Nanobody design against a STAS/SEC14 domain-containing protein from Hyphobacterium

Target sequence: MASGANVTFRVDKSIIDLPGIFQACLLGSNDYRVSIENAQTLVRRFSTAPLNGVILDYSGCTLGHTMQQYNDIAATFGDGLPDGLPFAYVFNEKQVAHVLFMTRLLTGKSLQARAFPSMEEAHAWIIPAAGLYRENREQAA

Starting nanobody, numbered sequentially along the chain: QVQLQESGGGLVQAGGSLRLSCAASGSISNSDLVGWYRQAPGKQREFVAISMDEEIFYAGSVKGRFTISRDNAKNTVYLQMNSLEPEDTAVYYCNVMMRYGEYWGQGTQVTVSA

Computed backbone of the complex, before any changes:
């Protein structure tokens, strides 16, 4: 397959340095294969350079996996990310049910998962949550 | 396999009220996501109301007029629809998302006349 073909999916990544939060904005066609590969990549990134929180902004991409596919993605995150890690989704109105369902699955995998209708609200929650998570991890050493 | 059956639809004049019911053949817990969707002719199915645990969300077009509720002891989900408008005319579908399965009802017609 030619590498120069039009890309229908993109991830804009950034880090909030303090308290250390990985932020990704997903754009375009987010089918299951793309989602599971991205989850595996995030897990590998955290094993190499762990942070204190994750934001995934789905509001600019498609979202429509089966229930089994959501369970597979949640298992990938849960098996590979540390317990209690703050994890925020950002969603648009068409995604509410699927994003809420996913946060339920992640909470069942011992992640601290929440969903927000805007990045501003996600930041307001995750920055304090990640700060507390970071402090608890440093004190448990 | 969970089966869902909606009831309570019908013809109603603008300004009126209806209460939709959705009976499930299996147990529903608070952590299961329940919802109501609707589809008008020639349009895509759209979100109306969703409930999971303490979280309740409404589409902007129905907020303040519609109320989702549930009675888990009866395995039933409800949609109370007040101040109905002709634009609410649609087939209304019940949806339940459980950990390993998603289930839809067959739909119930709601027609709001001027």

Every structure and outcome described here was computed, and none was measured in a binding experiment.

1. The first variant had valine in place of Leu33, in the binder's CDR1, and aspartate in place of Glu54, in CDR2. Together they were predicted to be beneficial. Leu33 had rested against the target's helical residues Ala97, Leu100 and Phe101, and the shorter valine reached the same hydrophobic patch. Neither acid at position 54 made a lasting contact with the target. A better fit of the compact valine was a plausible explanation, but the substitutions were not tested separately, so neither could take the credit. This variant became the incumbent, the design against which the next was compared.

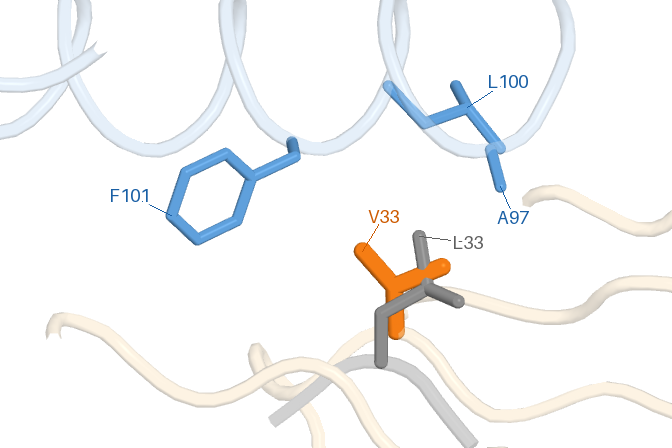
Valine in place of Leu33 beside the target's Ala97, Leu100 and Phe101, with the old side chain gray, the new one orange and target residues blue. These views use one predicted model apiece and draw its polar contacts as dashes; the description keeps to bonds found in a majority of the models.

2. With leucine in place of Ile50, in CDR2, the variant scored far below the incumbent. Both side chains lay against the target's Val96 and Ala97, so the contacts did not explain the drop. The two residues are isomers, but leucine branches one carbon farther from the backbone, and its forked end may have been hard to accommodate here. The incumbent kept isoleucine.

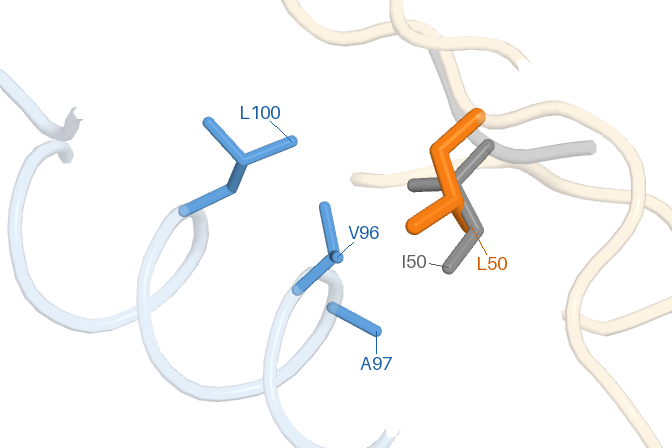
Leucine in place of Ile50, with the target's Val96, Ala97 and Leu100.

3. Isoleucine in place of Met97, in CDR3, had a positive predicted effect. The methionine had touched the target's Met67, Ala97, His98 and Phe101. Isoleucine kept the hydrophobic partners and gave up His98, which now formed a hydrogen bond with the binder's Glu102. The shorter, less flexible side chain may have suited the nonpolar surface while leaving the histidine available to a polar partner. The substitution was carried forward, joining Val33 and Asp54 in the new incumbent.

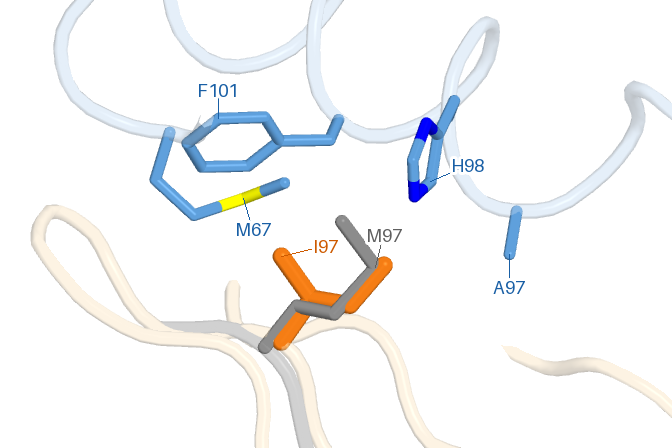
Isoleucine in place of Met97, with the target's Met67, Ala97, His98 and Phe101.

4. Phenylalanine in place of Tyr100, also in CDR3, was predicted to be neutral. Either aromatic side chain leaned on the target's Asn71. Because the two differ only by a hydroxyl group, the result suggested that the hydroxyl added little to this contact. With nothing gained, the tyrosine stayed.

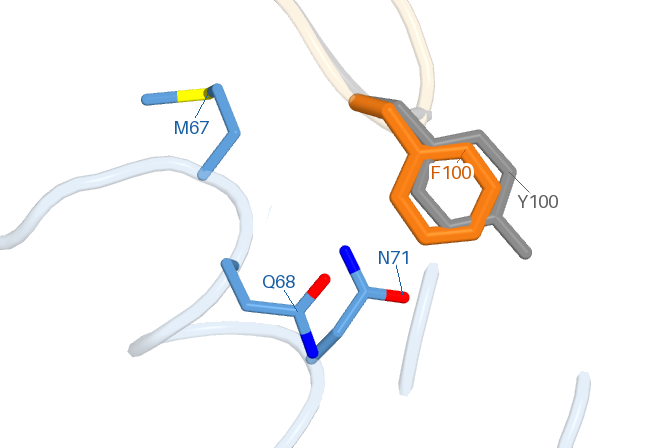
Phenylalanine in place of Tyr100, with the target's Met67, Gln68 and Asn71.

5. The next variant carried tyrosine in place of Ser31 and lysine in place of Asp32, both in CDR1. It was expected to be a much weaker binder. In the incumbent, Ser31 lay against the target's Arg104 and hydrogen-bonded to it, while Asp32 formed a salt bridge with the same arginine. The variant could not be placed on the target with confidence, so its own contacts were unknown. Lysine would have brought a positive charge toward the arginine, and tyrosine a large ring where a small residue had fitted. Either or both could have been responsible, and neither was kept.

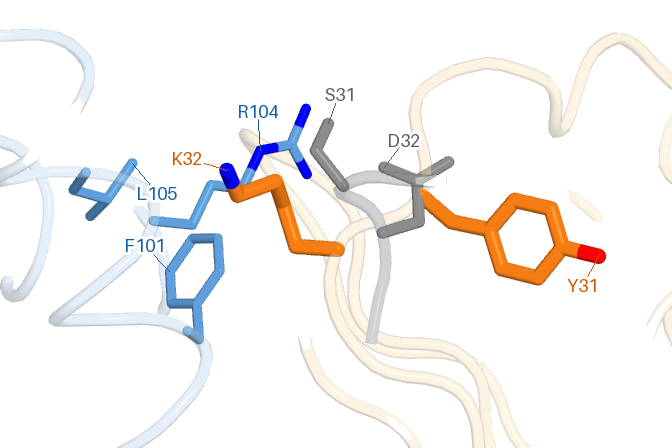
Tyrosine in place of Ser31 and lysine in place of Asp32, laid onto the earlier design's pose, with the target's Phe101, Arg104 and Leu105.

6. Proline in place of Gly101 and aspartate in place of Glu102, both in CDR3, were together predicted to be strongly deleterious. Gly101 had only grazed the target's Met67, and the proline just brushed Gly64 and His98. Glu102 had rested on Met67 and hydrogen-bonded to His98, whereas the shorter aspartate found no stable partner. The whole binder also shifted. Its Val33 left the target's Ala97 and Leu100, its Ser31 no longer packed against Arg104, and its Glu46 approached the like-charged Glu93. New contacts from the binder's Met52 to the target's Phe101, and from its Met98 to Tyr70, evidently did not compensate. Proline may have constrained the loop, or aspartate may have lacked the reach, but this variant could not distinguish the two. It was discarded.

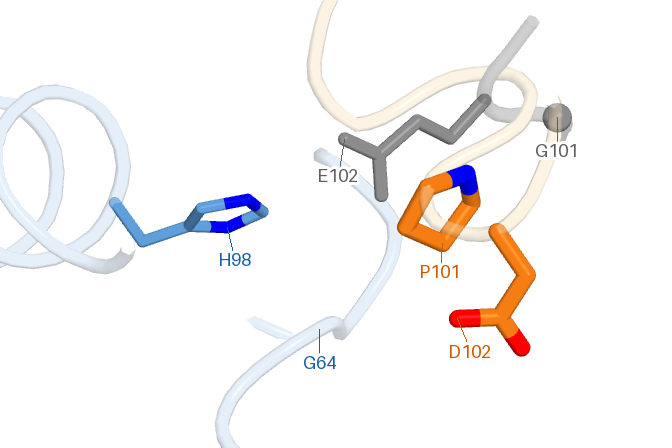
Proline in place of Gly101 and aspartate in place of Glu102, with the old binder laid onto the new pose and the target's Gly64 and His98 drawn.

7. Isoleucine in place of Glu102, as the only substitution, had a large negative predicted effect. No reliable arrangement of the complex emerged. Isoleucine might in principle have packed against the target's Met67, as the glutamate had, but its side chain could not hydrogen-bond to His98. Here the loss was traceable to position 102 alone, which suggested that the glutamate's polar tip, and perhaps its length, helped hold the binder in place. Glu102 was retained.

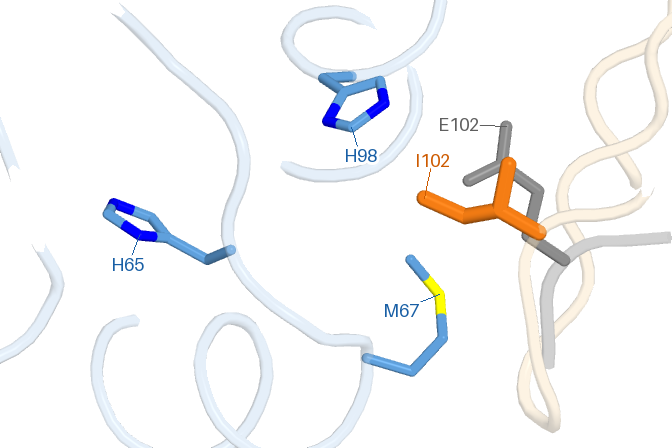
Isoleucine in place of Glu102, with the target's His65, Met67 and His98.

8. A variant with tyrosine in place of Asn95, at the start of CDR3, scored about level with the incumbent. The asparagine had scarcely reached the target's Ala97, while the larger tyrosine packed against it. Elsewhere, the binder's Glu55 gained a contact with the target's Leu100 and a salt bridge with Arg114. These additions brought no net predicted benefit, a reminder that more contacts need not mean a better design. The incumbent was unchanged.

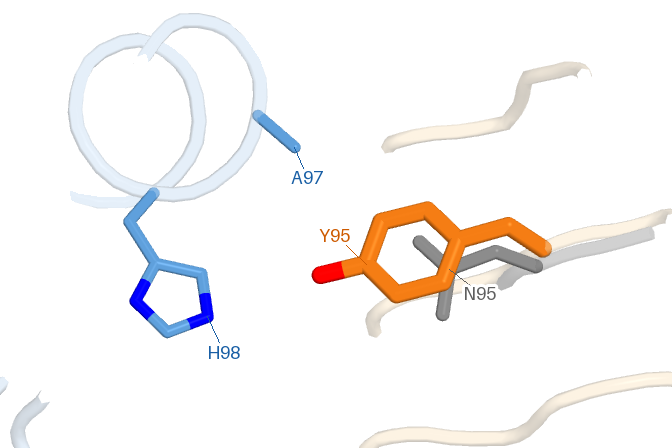
Tyrosine in place of Asn95, with the target's Ala97 and His98.

9. Threonine in place of Ile50, in CDR2, was combined with asparagine in place of Arg99, in CDR3. The pair was predicted to be neutral. Threonine kept the contact with the target's Val96 but lost Ala97. Arg99 had hydrogen-bonded to the target's Asn71 through both backbone and side chain, and had packed against Asn71 and Leu105. The asparagine preserved only the backbone bond, but added a hydrogen bond to Arg104. In addition, the binder's Gly60 made a backbone hydrogen bond to the target's Glu93, and Glu102 packed against His98. Gains and losses may have cancelled, and the variant was not adopted.

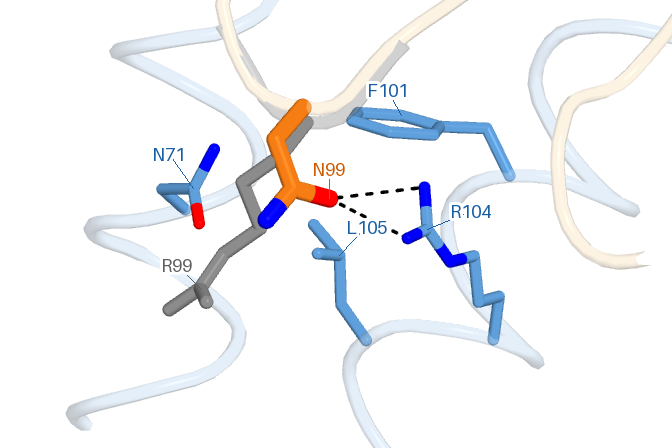
Asparagine in place of Arg99, with the target's Asn71, Phe101, Arg104 and Leu105.

10. For asparagine in place of Ser31 together with arginine in place of Glu102, the predicted effect was strongly negative. The binder's position on the target became too uncertain for new contacts to be read. Ser31 had hydrogen-bonded to the target's Arg104, and Glu102 to His98, so the substitutions altered polar links in both CDR1 and CDR3. Since replacing Glu102 alone had been very damaging in variant 7, reversing its charge was a likely contributor, although the asparagine could not be cleared. Both substitutions were dropped.

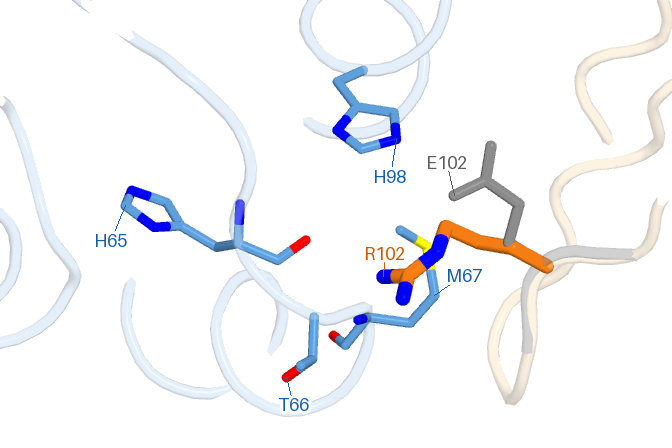
Arginine in place of Glu102, laid onto the earlier design's pose, with the target's His65, Thr66, Met67 and His98.

11. Glycine in place of Ser29, in CDR1, made no appreciable difference to the prediction. The serine had been only at the fringe of the target's Arg104, and glycine made no persistent contact at all. Removing so marginal an interaction apparently cost little. The incumbent remained as it was.

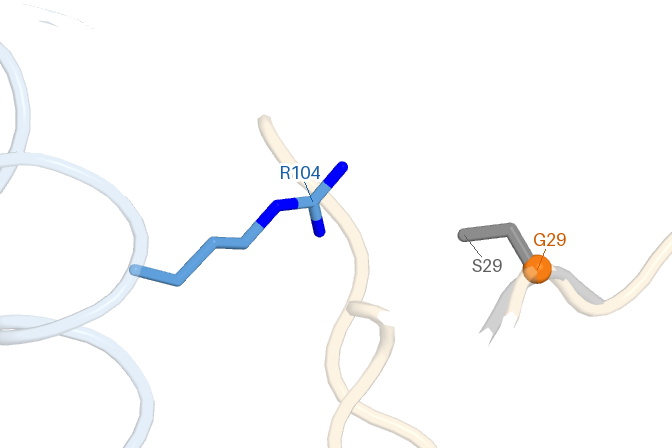
Glycine in place of Ser29, with the target's Arg104.

12. Phenylalanine in place of Met52, in CDR2, was paired with phenylalanine in place of Tyr100, in CDR3. This variant was expected to be a weaker binder than the incumbent. Position 52 still lay against the target's Leu100 and Arg104, and position 100 against Asn71, so the contacts alone offered no explanation. The substitution at position 100 had been neutral by itself in variant 4, which pointed to position 52. A rigid ring may have fitted there less well than a slender, flexible methionine. The pair was set aside.

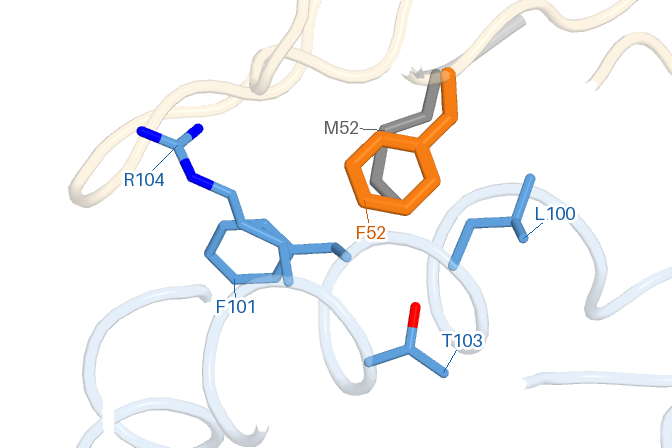
Phenylalanine in place of Met52, with the target's Leu100, Phe101, Thr103 and Arg104.

13. Serine in place of Ile50 was predicted to be neutral. Where isoleucine had packed against the target's Val96 and Ala97, the small serine only skimmed these residues and Leu100. Meanwhile the binder's Glu55 formed a salt bridge with the target's Arg114, and Gly60 a backbone hydrogen bond to Glu93, which may have offset the lost packing. Read alongside the leucine and threonine variants, this suggested that position 50 tolerated reduced bulk more readily than bulk of a different shape. Isoleucine stayed in the incumbent.

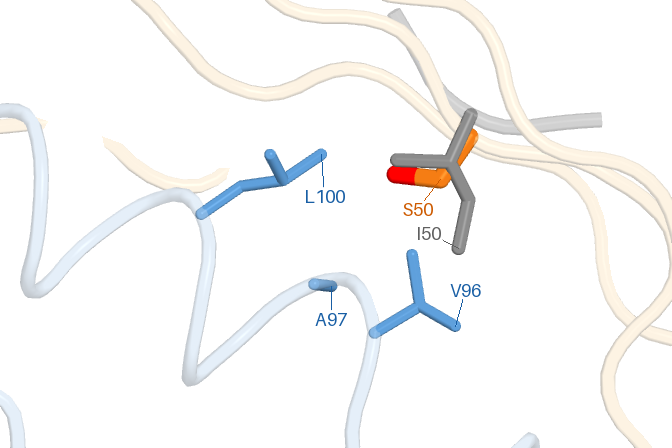
Serine in place of Ile50, with the target's Val96, Ala97 and Leu100.

14. With serine in place of Asn95, the variant scored much the same as the incumbent. The asparagine's faint contact with the target's Ala97 disappeared, and serine made no regular contact of its own. As both a larger and a smaller residue had now been neutral, this position appeared to contribute little to the interface. The substitution was not carried forward.

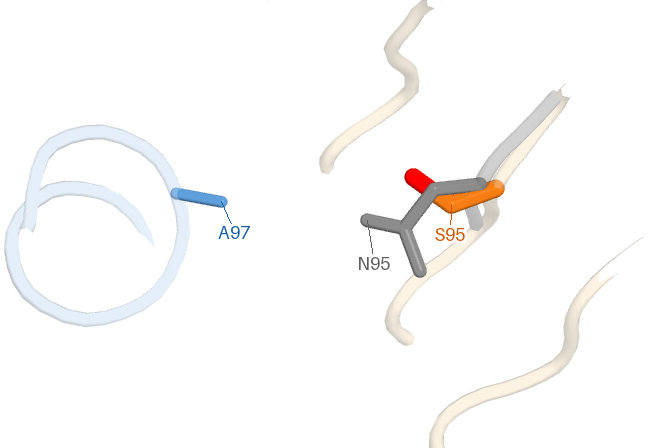
Serine in place of Asn95, with the target's Ala97.

15. Tryptophan in place of Met52 was predicted to be highly deleterious. It kept the methionine's contacts with the target's Leu100 and Arg104 and also reached Thr103, so no lost partner accounted for the result. Together with variant 12, it suggested that this stretch of helix left too little room for an aromatic ring, with the larger ring faring worse. Methionine was retained.

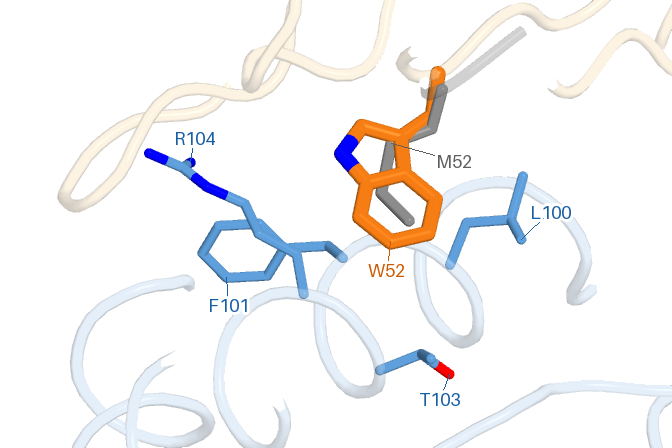
Tryptophan in place of Met52, with the target's Leu100, Phe101, Thr103 and Arg104.

The best design overall was variant 3, with valine in place of Leu33, aspartate in place of Glu54 and isoleucine in place of Met97. It scored far above the starting nanobody, and its interface was predicted with confidence.

Final sequence: QVQLQESGGGLVQAGGSLRLSCAASGSISNSDVVGWYRQAPGKQREFVAISMDDEIFYAGSVKGRFTISRDNAKNTVYLQMNSLEPEDTAVYYCNVIMRYGEYWGQGTQVTVSA

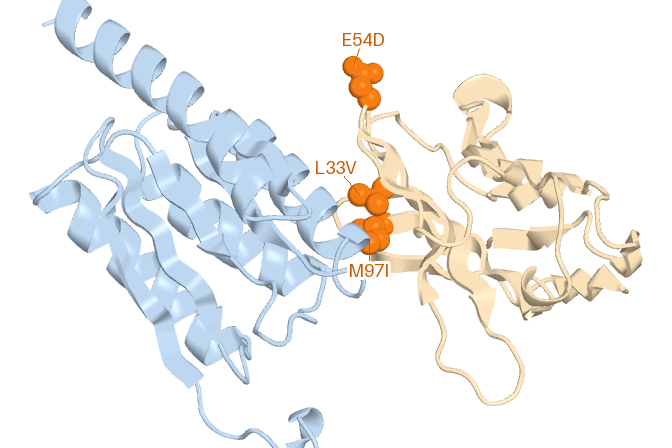
The whole final complex, with the target pale blue, the binder pale orange and the side chains that differ from the start shown as orange spheres.

The predictions favored a binder that covered the target's helical patch of Val96, Ala97, Leu100 and Phe101, along with nearby Met67, with hydrophobic side chains of suitable shape. Compact, branched residues served at binder positions 33 and 97, although only Ile97 was tested alone. Isoleucine suited position 50, where smaller polar residues were also tolerated, and flexible methionine suited position 52. The binder's Phe47 and Phe57 extended this surface toward the target's Glu93 and Phe91, but were never varied.

Around that core, the predictions favored polar partners for the target's polar residues: Glu102 for His98, and the small Ser31 and acidic Asp32 for Arg104. The target's Asn71 was met by the binder's residue 99, whose backbone bond survived a change of side chain, and by an aromatic ring at 100. Binder positions 29 and 95 were indifferent to the substitutions tried. The predictions argued against leucine at 50, aromatic rings at 52, tyrosine at 31 combined with lysine at 32, and replacing Glu102, since every variant that did so scored far below the incumbent.